# Reshaping a nanobody against a family 4 glycosyltransferase

A proline sat in the middle of this binding site, its ring presented from a helical stretch rich in leucine, isoleucine and phenylalanine. It belonged to the target, a glycosyltransferase family 4 protein from the Microgenomates group.

The target sequence, possibly one domain of the protein: MKVAIVHDYIKEYGGAERVLEALHEIWPEAPVFTTVYYPQFLGPHRERFANWDIRTSFLQKVPFGYKLISPFRILTPFIFEQFDFSSFDTVIVSQTGAYFPNMIRVGKDTTHFWAKSGCVYC

The starting binder, a 126-residue nanobody: QVQLVESGGGLVQAGDSLRLSCAASGRILDDPASGWFRQALGKEREFVAVIFSVVSFTYYTDSVKGRFTISRDNAKNTVYLQMNSLKPEDTAVYYCARFEGAYASPGDDDDAEAYWGQGTQVTVSS

This is the structural model for those sequences.
Amino acid sequence: MKVAIVHDYIKEYGGAERVLEALHEIWPEAPVFTTVYYPQFLGPHRERFANWDIRTSFLQKVPFGYKLISPFRILTPFIFEQFDFSSFDTVIVSQTGAYFPNMIRVGKDTTHFWAKSGCVYC
Amino acid sequence: QVQLVESGGGLVQAGDSLRLSCAASGRILDDPASGWFRQALGKEREFVAVIFSVVSFTYYTDSVKGRFTISRDNAKNTVYLQMNSLKPEDTAVYYCARFEGAYASPGDDDDAEAYWGQGTQVTVSS
């Protein structure tokens, strides 16, 4: 079973990132799709992510993007819609409430499943 | 409050050029980013181009790279989309979006707003 994990952005380590880390422990081979990844701001938590397959969006290329987190929010629904999950059997959304990763698209032929109970954002 | 007025749309032939304009009628606080989106009949709205003016960064969806150029004239408070080598598949309603906010922290929905224009029709015949 091929699993992908989706997360808003990775810059700080808080409650949402603890959930992300727990999901990655269950599926350690799953790539993590996120808008941006700024490990330089994780402090002592940096090494928790060091060997992960983290795939970012075009926002990663924005100079000084770590200062633009709030403006990025308005673009993020369109960014998440553009990620291609067609090669994955299951997509698990781990969200902070900031960036709308629930706006992802899975094709009719892609079996996607929300394995956790209830809503991630509930 | 702030209103966005798009102009410059119309009916053209394949290979032609158009320049869309998006003028703001009021002040947009900090104005860190502007974008163009489009919606073809029977399809969902899609991203076309964005400019992050403060850091001089532009990005385009793959289907328009090399043909479209987003730019901004701060003196006129106007954002442009120069569309060259137009194709029938570029036919859509084009929407301008202008973003407001002073780099507010994520999760604070009240600090960042987007303003949208009414849309301008671009029709490219073959």

Numbering runs sequentially along each chain, with no antibody scheme applied. The proline was target Pro71, and it met Pro32 in the binder's first loop, CDR1. CDR2 covered target Phe58, Val62, Pro63 and Leu75, CDR3 reached target Leu68, Arg73 and Ile74, and the framework leaned on target Phe78.

Every structure and outcome here was predicted by computer, without experimental checks. A script chose the swaps and applied them to the best sequence so far, the working design.

1. Glu113Tyr replaced a CDR3 acid that had no steady contact with the target. Relative to the working design, it made the predicted interaction weaker. The variant could not be placed confidently on the target. Since no direct contact was at stake, the glutamate may have mattered to the loop's own shape.

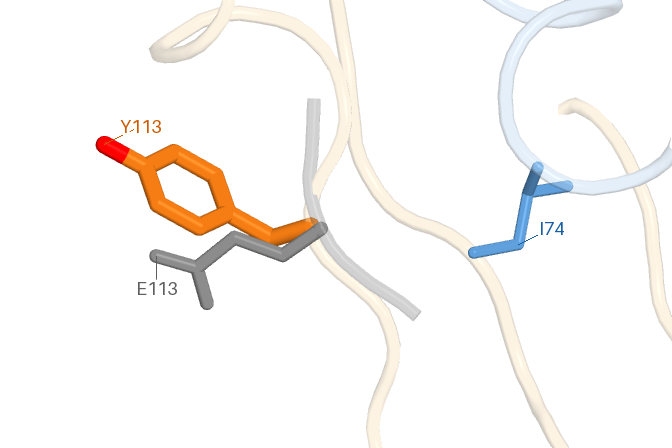
Glu113Tyr, with the old side chain in gray, the new one in orange and target Ile74 in blue. Each close-up shows one of several predicted models, with close polar atoms joined by dashes; some don't hold up in repeat predictions, and the text doesn't count them.

2. Pro32Ile/Ala112Asp changed the CDR1 proline resting on target Pro71 and a CDR3 alanine that grazed target Ser70 and Arg73. What the pair did, basically, was reduce predicted binding. No reliable arrangement of the complex emerged. Losing the rigid ring or crowding in a charged group could each have been responsible.

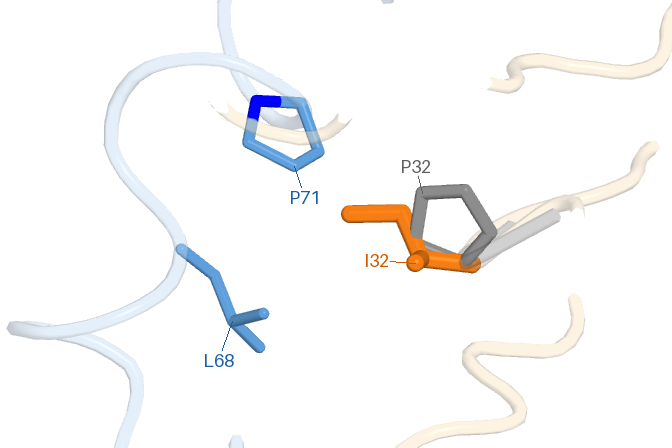
Pro32Ile beside target Leu68 and Pro71, with the variant overlaid on the earlier pose.

3. Val50Ile/Ala112Ser enlarged a CDR2 valine lying against target Leu75 and added a hydroxyl to the alanine near target Ser70 and Arg73. With these on the binder, computed binding went down against the working design. The binding geometry was uncertain. Both swaps added bulk, so one of these spots may have lacked room.

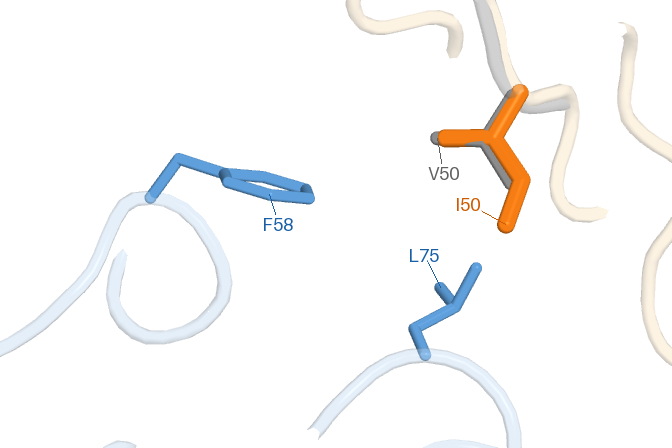
Val50Ile with target Phe58 and Leu75, the variant superimposed on the earlier pose.

4. Phe99Tyr added a hydroxyl to a CDR3 ring that rested on target Ile74. With this swap, predicted binding improved, and the variant became the working design. The tyrosine lay against target Ser70 and Pro71 and hydrogen-bonded to the serine. A ring with a polar tip probably suited this spot, where an oily proline adjoined a polar residue.

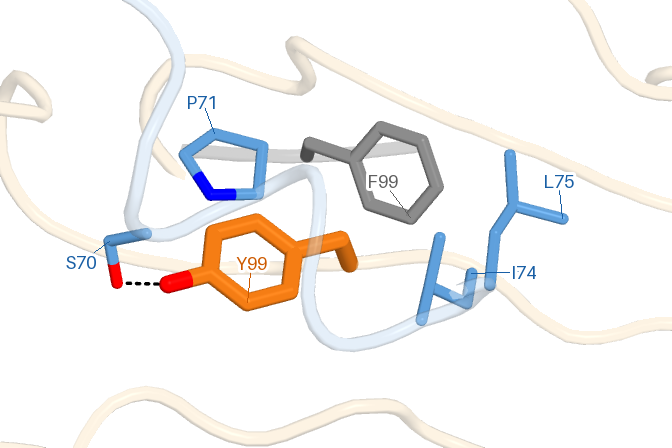
Phe99Tyr among target Ser70, Pro71, Ile74 and Leu75.

5. Val55Pro altered a CDR2 valine nestled against target Pro63, Phe64 and Leu68. When modeled, it appeared to impair binding severely. The nanobody had no dependable placement. Proline restricts the backbone and removes its amide hydrogen, which may have distorted the loop.

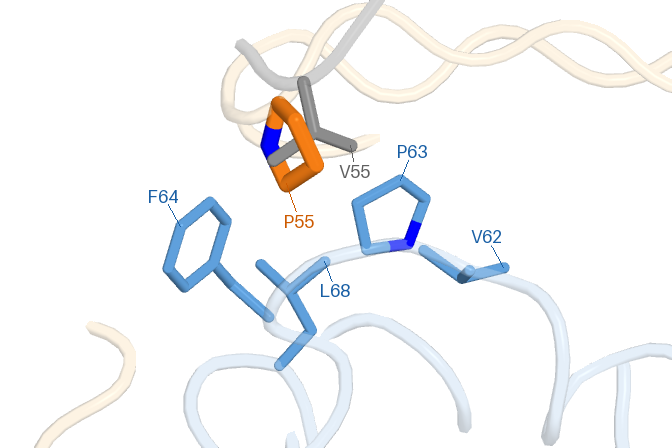
Val55Pro near target Val62, Pro63, Phe64 and Leu68.

6. Ser53Asp put a negative charge on a CDR2 position with no lasting target contact. The variant was predicted to be a better binder than the working design, and it was carried forward. The aspartate made no steady contact either, so the contacts did not explain the gain. An effect on loop shape was one possibility.

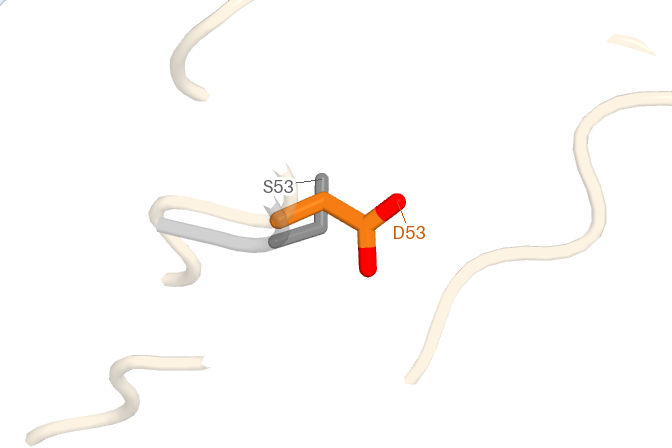
Ser53Asp, with no target residue close enough to be drawn.

7. Ala33Gly/Tyr99Trp trimmed a CDR1 alanine that brushed target Pro71 and Ile74 and enlarged the tyrosine on target Ser70 and Pro71. Relative to the working design, the modeled interaction became far weaker. The glycine had no steady contact, and the tryptophan sat on target Pro71 and Ile74, leaving Ser70. Other contacts came and went, with binder Phe52 losing target Leu59. The larger ring may have fitted poorly, though a looser CDR1 could also have contributed.

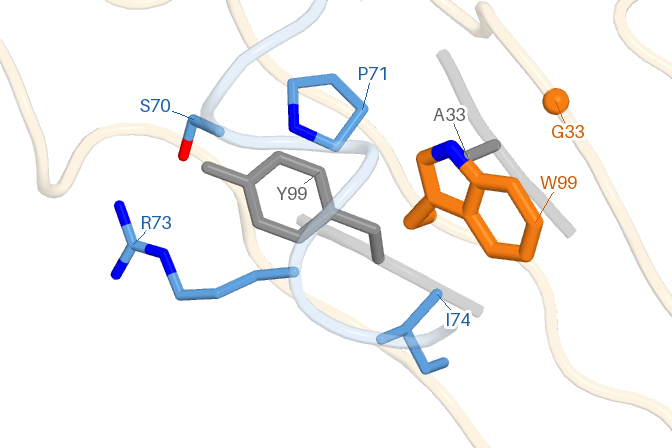
Ala33Gly/Tyr99Trp with target Ser70, Pro71, Arg73 and Ile74.

8. Val55Pro returned, now alongside binder Asp53, again replacing the valine against target Pro63, Phe64 and Leu68. What it did was sharply reduce predicted binding. The proline held no steady contact with the target, consistent with a constrained loop that no longer reached this hydrophobic patch.

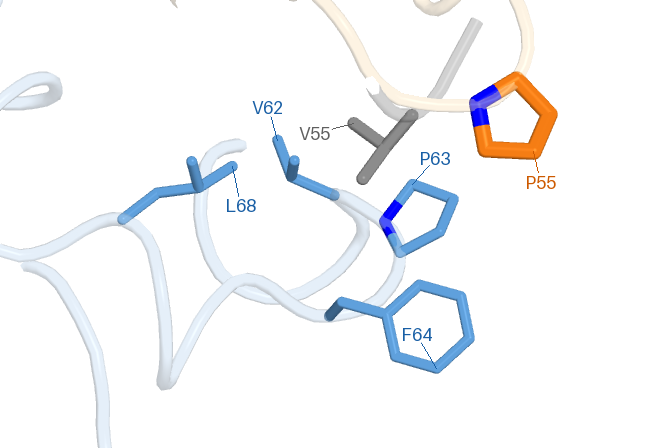
Val55Pro shown with target Val62, Pro63, Phe64 and Leu68.

9. Phe57Tyr added a hydroxyl to the CDR2 ring lying across target Lys61, Val62 and Pro63. With it on the binder, computed binding was roughly flat, and the working design stayed. The tyrosine kept the same partners, suggesting that the ring did the work and the hydroxyl was merely tolerated.

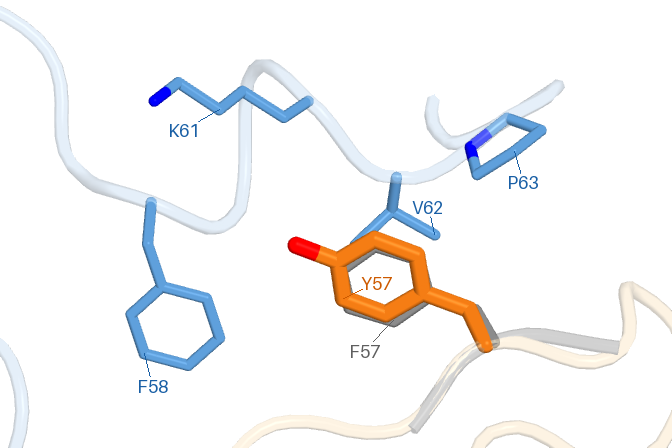
Phe57Tyr alongside target Phe58, Lys61, Val62 and Pro63.

10. Gly101Tyr placed a large ring at a CDR3 glycine that had no regular target partner. With this swap, predicted binding weakened greatly. The tyrosine reached target Pro71, and hydrogen bonds appeared elsewhere to target Ser70 and Arg73, but framework Phe37 lost target Phe78. The added contacts may have come at the expense of the nanobody's overall seating.

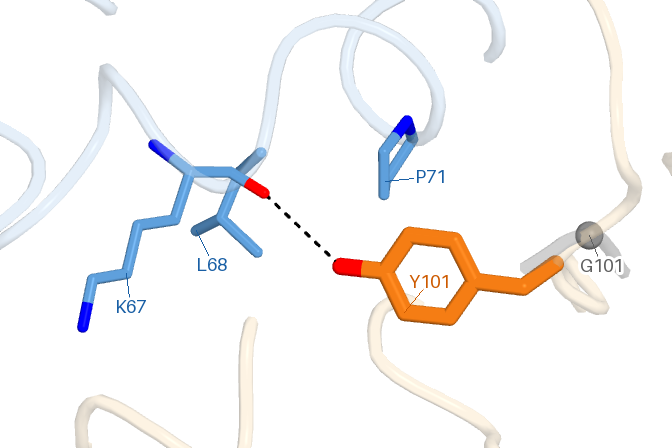
Gly101Tyr near target Lys67, Leu68 and Pro71.

11. Phe52Tyr changed the CDR2 ring surrounded by target Leu59, Val62, Phe72 and Leu75. In the model, it appeared to impair binding. The tyrosine kept target Phe72 and Leu75 and picked up Pro71, but lost Leu59 and Val62. This oily pocket probably offered a hydroxyl nothing in return for shedding its water.

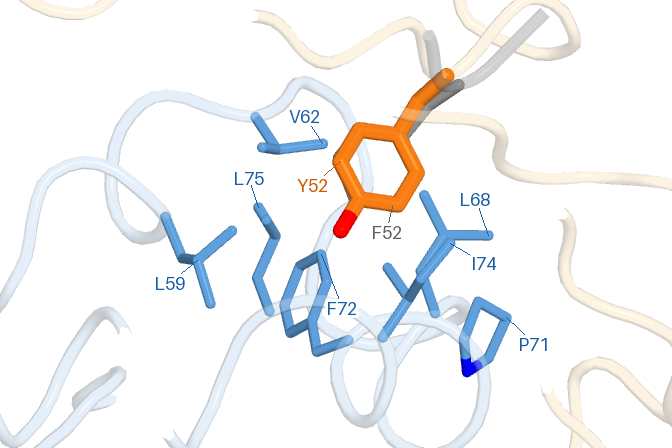
Phe52Tyr among target Leu59, Val62, Leu68, Pro71, Phe72, Ile74 and Leu75.

12. Phe52Trp/Ala104Thr enlarged that same pocket ring and a CDR3 alanine that skimmed target Lys67, Ile69 and Ser70. The variant was predicted to be a far worse binder than the working design. It yielded no trustworthy pose. Tryptophan may have overfilled the pocket, although its effect could not be separated from the threonine's.

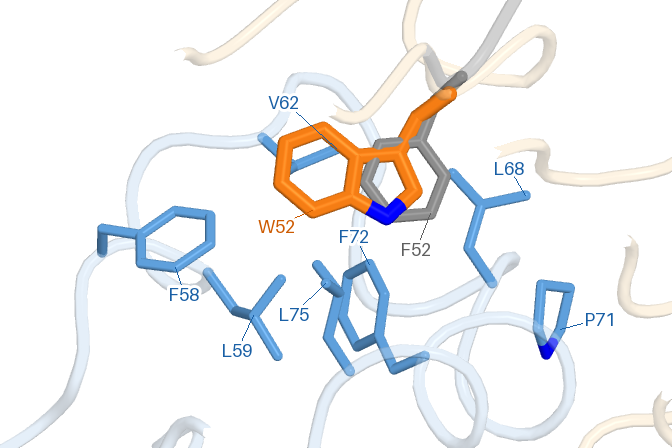
Phe52Trp overlaid on the earlier pose, with target Phe58, Leu59, Val62, Leu68, Pro71, Phe72 and Leu75.

13. Tyr99Phe/Tyr103Phe removed the hydroxyls from two CDR3 tyrosines, the first resting on target Ser70 and Pro71, the second just reaching Ser70. Relative to the working design, this made the computed interaction much weaker. The pose shifted, with binder Phe99 back on target Ile74 and binder Phe103 on target Lys67 and Leu68. That agreed with design 4 on the value of the hydroxyl at position 99, though either swap could have contributed.

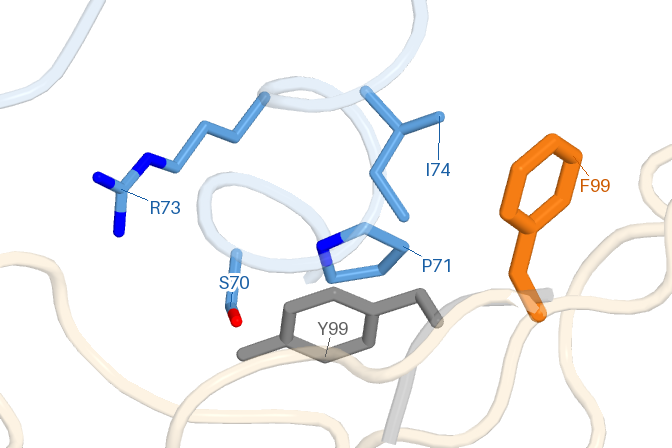
Tyr99Phe beside target Ser70, Pro71, Arg73 and Ile74.

14. Tyr59Arg/Tyr99Glu put charges in place of two rings, one in CDR2 against target Phe58 and one in CDR3 against target Ser70 and Pro71. What the pair did was cut predicted binding steeply. No convincing complex was found. Glutamate was probably a poor cover for the target proline, but the arginine's share remained unknown.

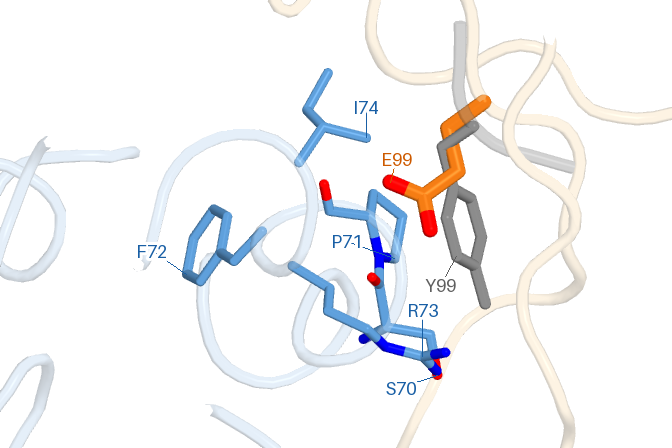
Tyr99Glu with target Ser70, Pro71, Phe72, Arg73 and Ile74.

15. Tyr59Glu/Ala112Gly replaced the tyrosine on target Phe58 and the alanine in slight contact with target Arg73. With both on the binder, predicted binding went up, and this became the working design. The glutamate still lay against target Phe58, now joined by binder Phe47 and Val50, while the glycine made a backbone hydrogen bond to target Arg73. Smaller residues may have allowed a closer approach, but neither swap was tested alone.

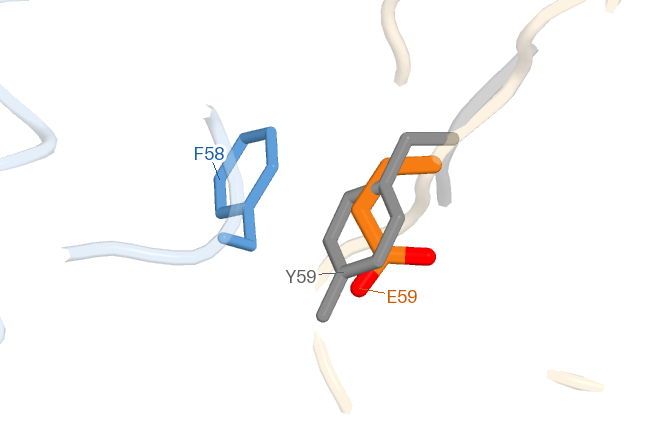
Tyr59Glu next to target Phe58.

16. Val55Pro/Tyr103Phe changed the CDR2 valine, by now resting on target Pro63, and the CDR3 tyrosine, now on target Leu68. With these swaps, modeled binding weakened. The proline touched target Pro63 and Phe64, the phenylalanine kept Leu68, and further contacts formed elsewhere, so lost packing did not explain the drop. Backbone strain from proline would fit all its appearances, though the missing hydroxyl might also have mattered.

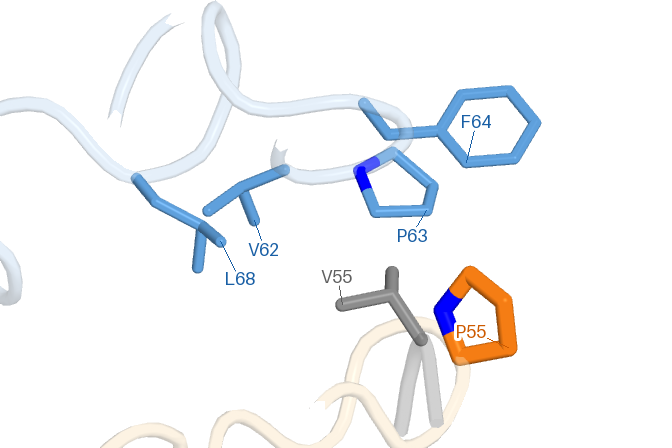
Val55Pro beside target Val62, Pro63, Phe64 and Leu68.

17. Ala33Ile/Pro106Ser enlarged the CDR1 alanine on target Ile74 and replaced a CDR3 proline set against target Ile69, Ser70 and Ala98. As modeled, the pair appeared to leave binding about unchanged, and it was not kept. The isoleucine spanned target Pro71, Ile74 and Leu75, whereas the serine only grazed target Tyr9, Glu12 and Ile69. A gain in one loop may have offset a loss in the other.

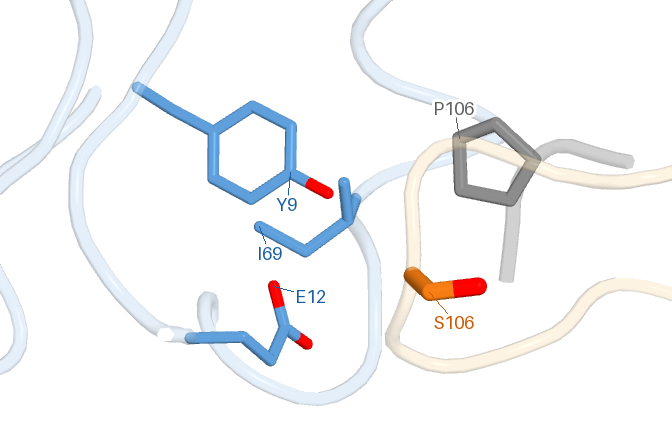
Pro106Ser with target Tyr9, Glu12 and Ile69, the old binder overlaid on the new pose.

The best overall was design 15, carrying Ser53Asp/Tyr59Glu/Phe99Tyr/Ala112Gly. It was predicted to bind far better than the starting nanobody, with moderate confidence in its interface.

Its sequence: QVQLVESGGGLVQAGDSLRLSCAASGRILDDPASGWFRQALGKEREFVAVIFDVVSFTEYTDSVKGRFTISRDNAKNTVYLQMNSLKPEDTAVYYCARYEGAYASPGDDDDGEAYWGQGTQVTVSS

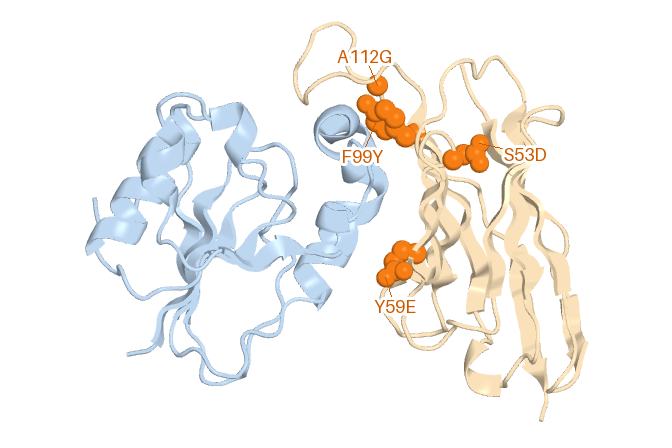
The final complex, with the target in pale blue, the binder in pale orange and the changed side chains as orange spheres.

The predictions favored a broad hydrophobic face with a few well-placed polar groups. Binder Phe52 filled the pocket of target Leu59, Val62, Phe72 and Leu75. Binder Val55 and a ring at position 57, either phenylalanine or tyrosine, covered target Pro63, while framework Phe37, Phe47 and Trp116 gathered around target Phe78.

Around target Ser70, Pro71 and Arg73, the models preferred tyrosine at binder position 99. In the final complex, binder Ala104 and Ser105 made backbone hydrogen bonds to target Ser70, and binder Asp111 formed a salt bridge with target Arg73. Binder Glu59 and Gly112 were favored as a pair, and Asp53 helped without a steady contact.

The binder swaps that the predictions argued against most directly were proline at 55 and tyrosine at 52, 101 or 113. Tryptophan at 52 or 99 and glutamate at 99 also fared badly, though only tested alongside other swaps. Extra contacts alone did not reliably improve predicted binding.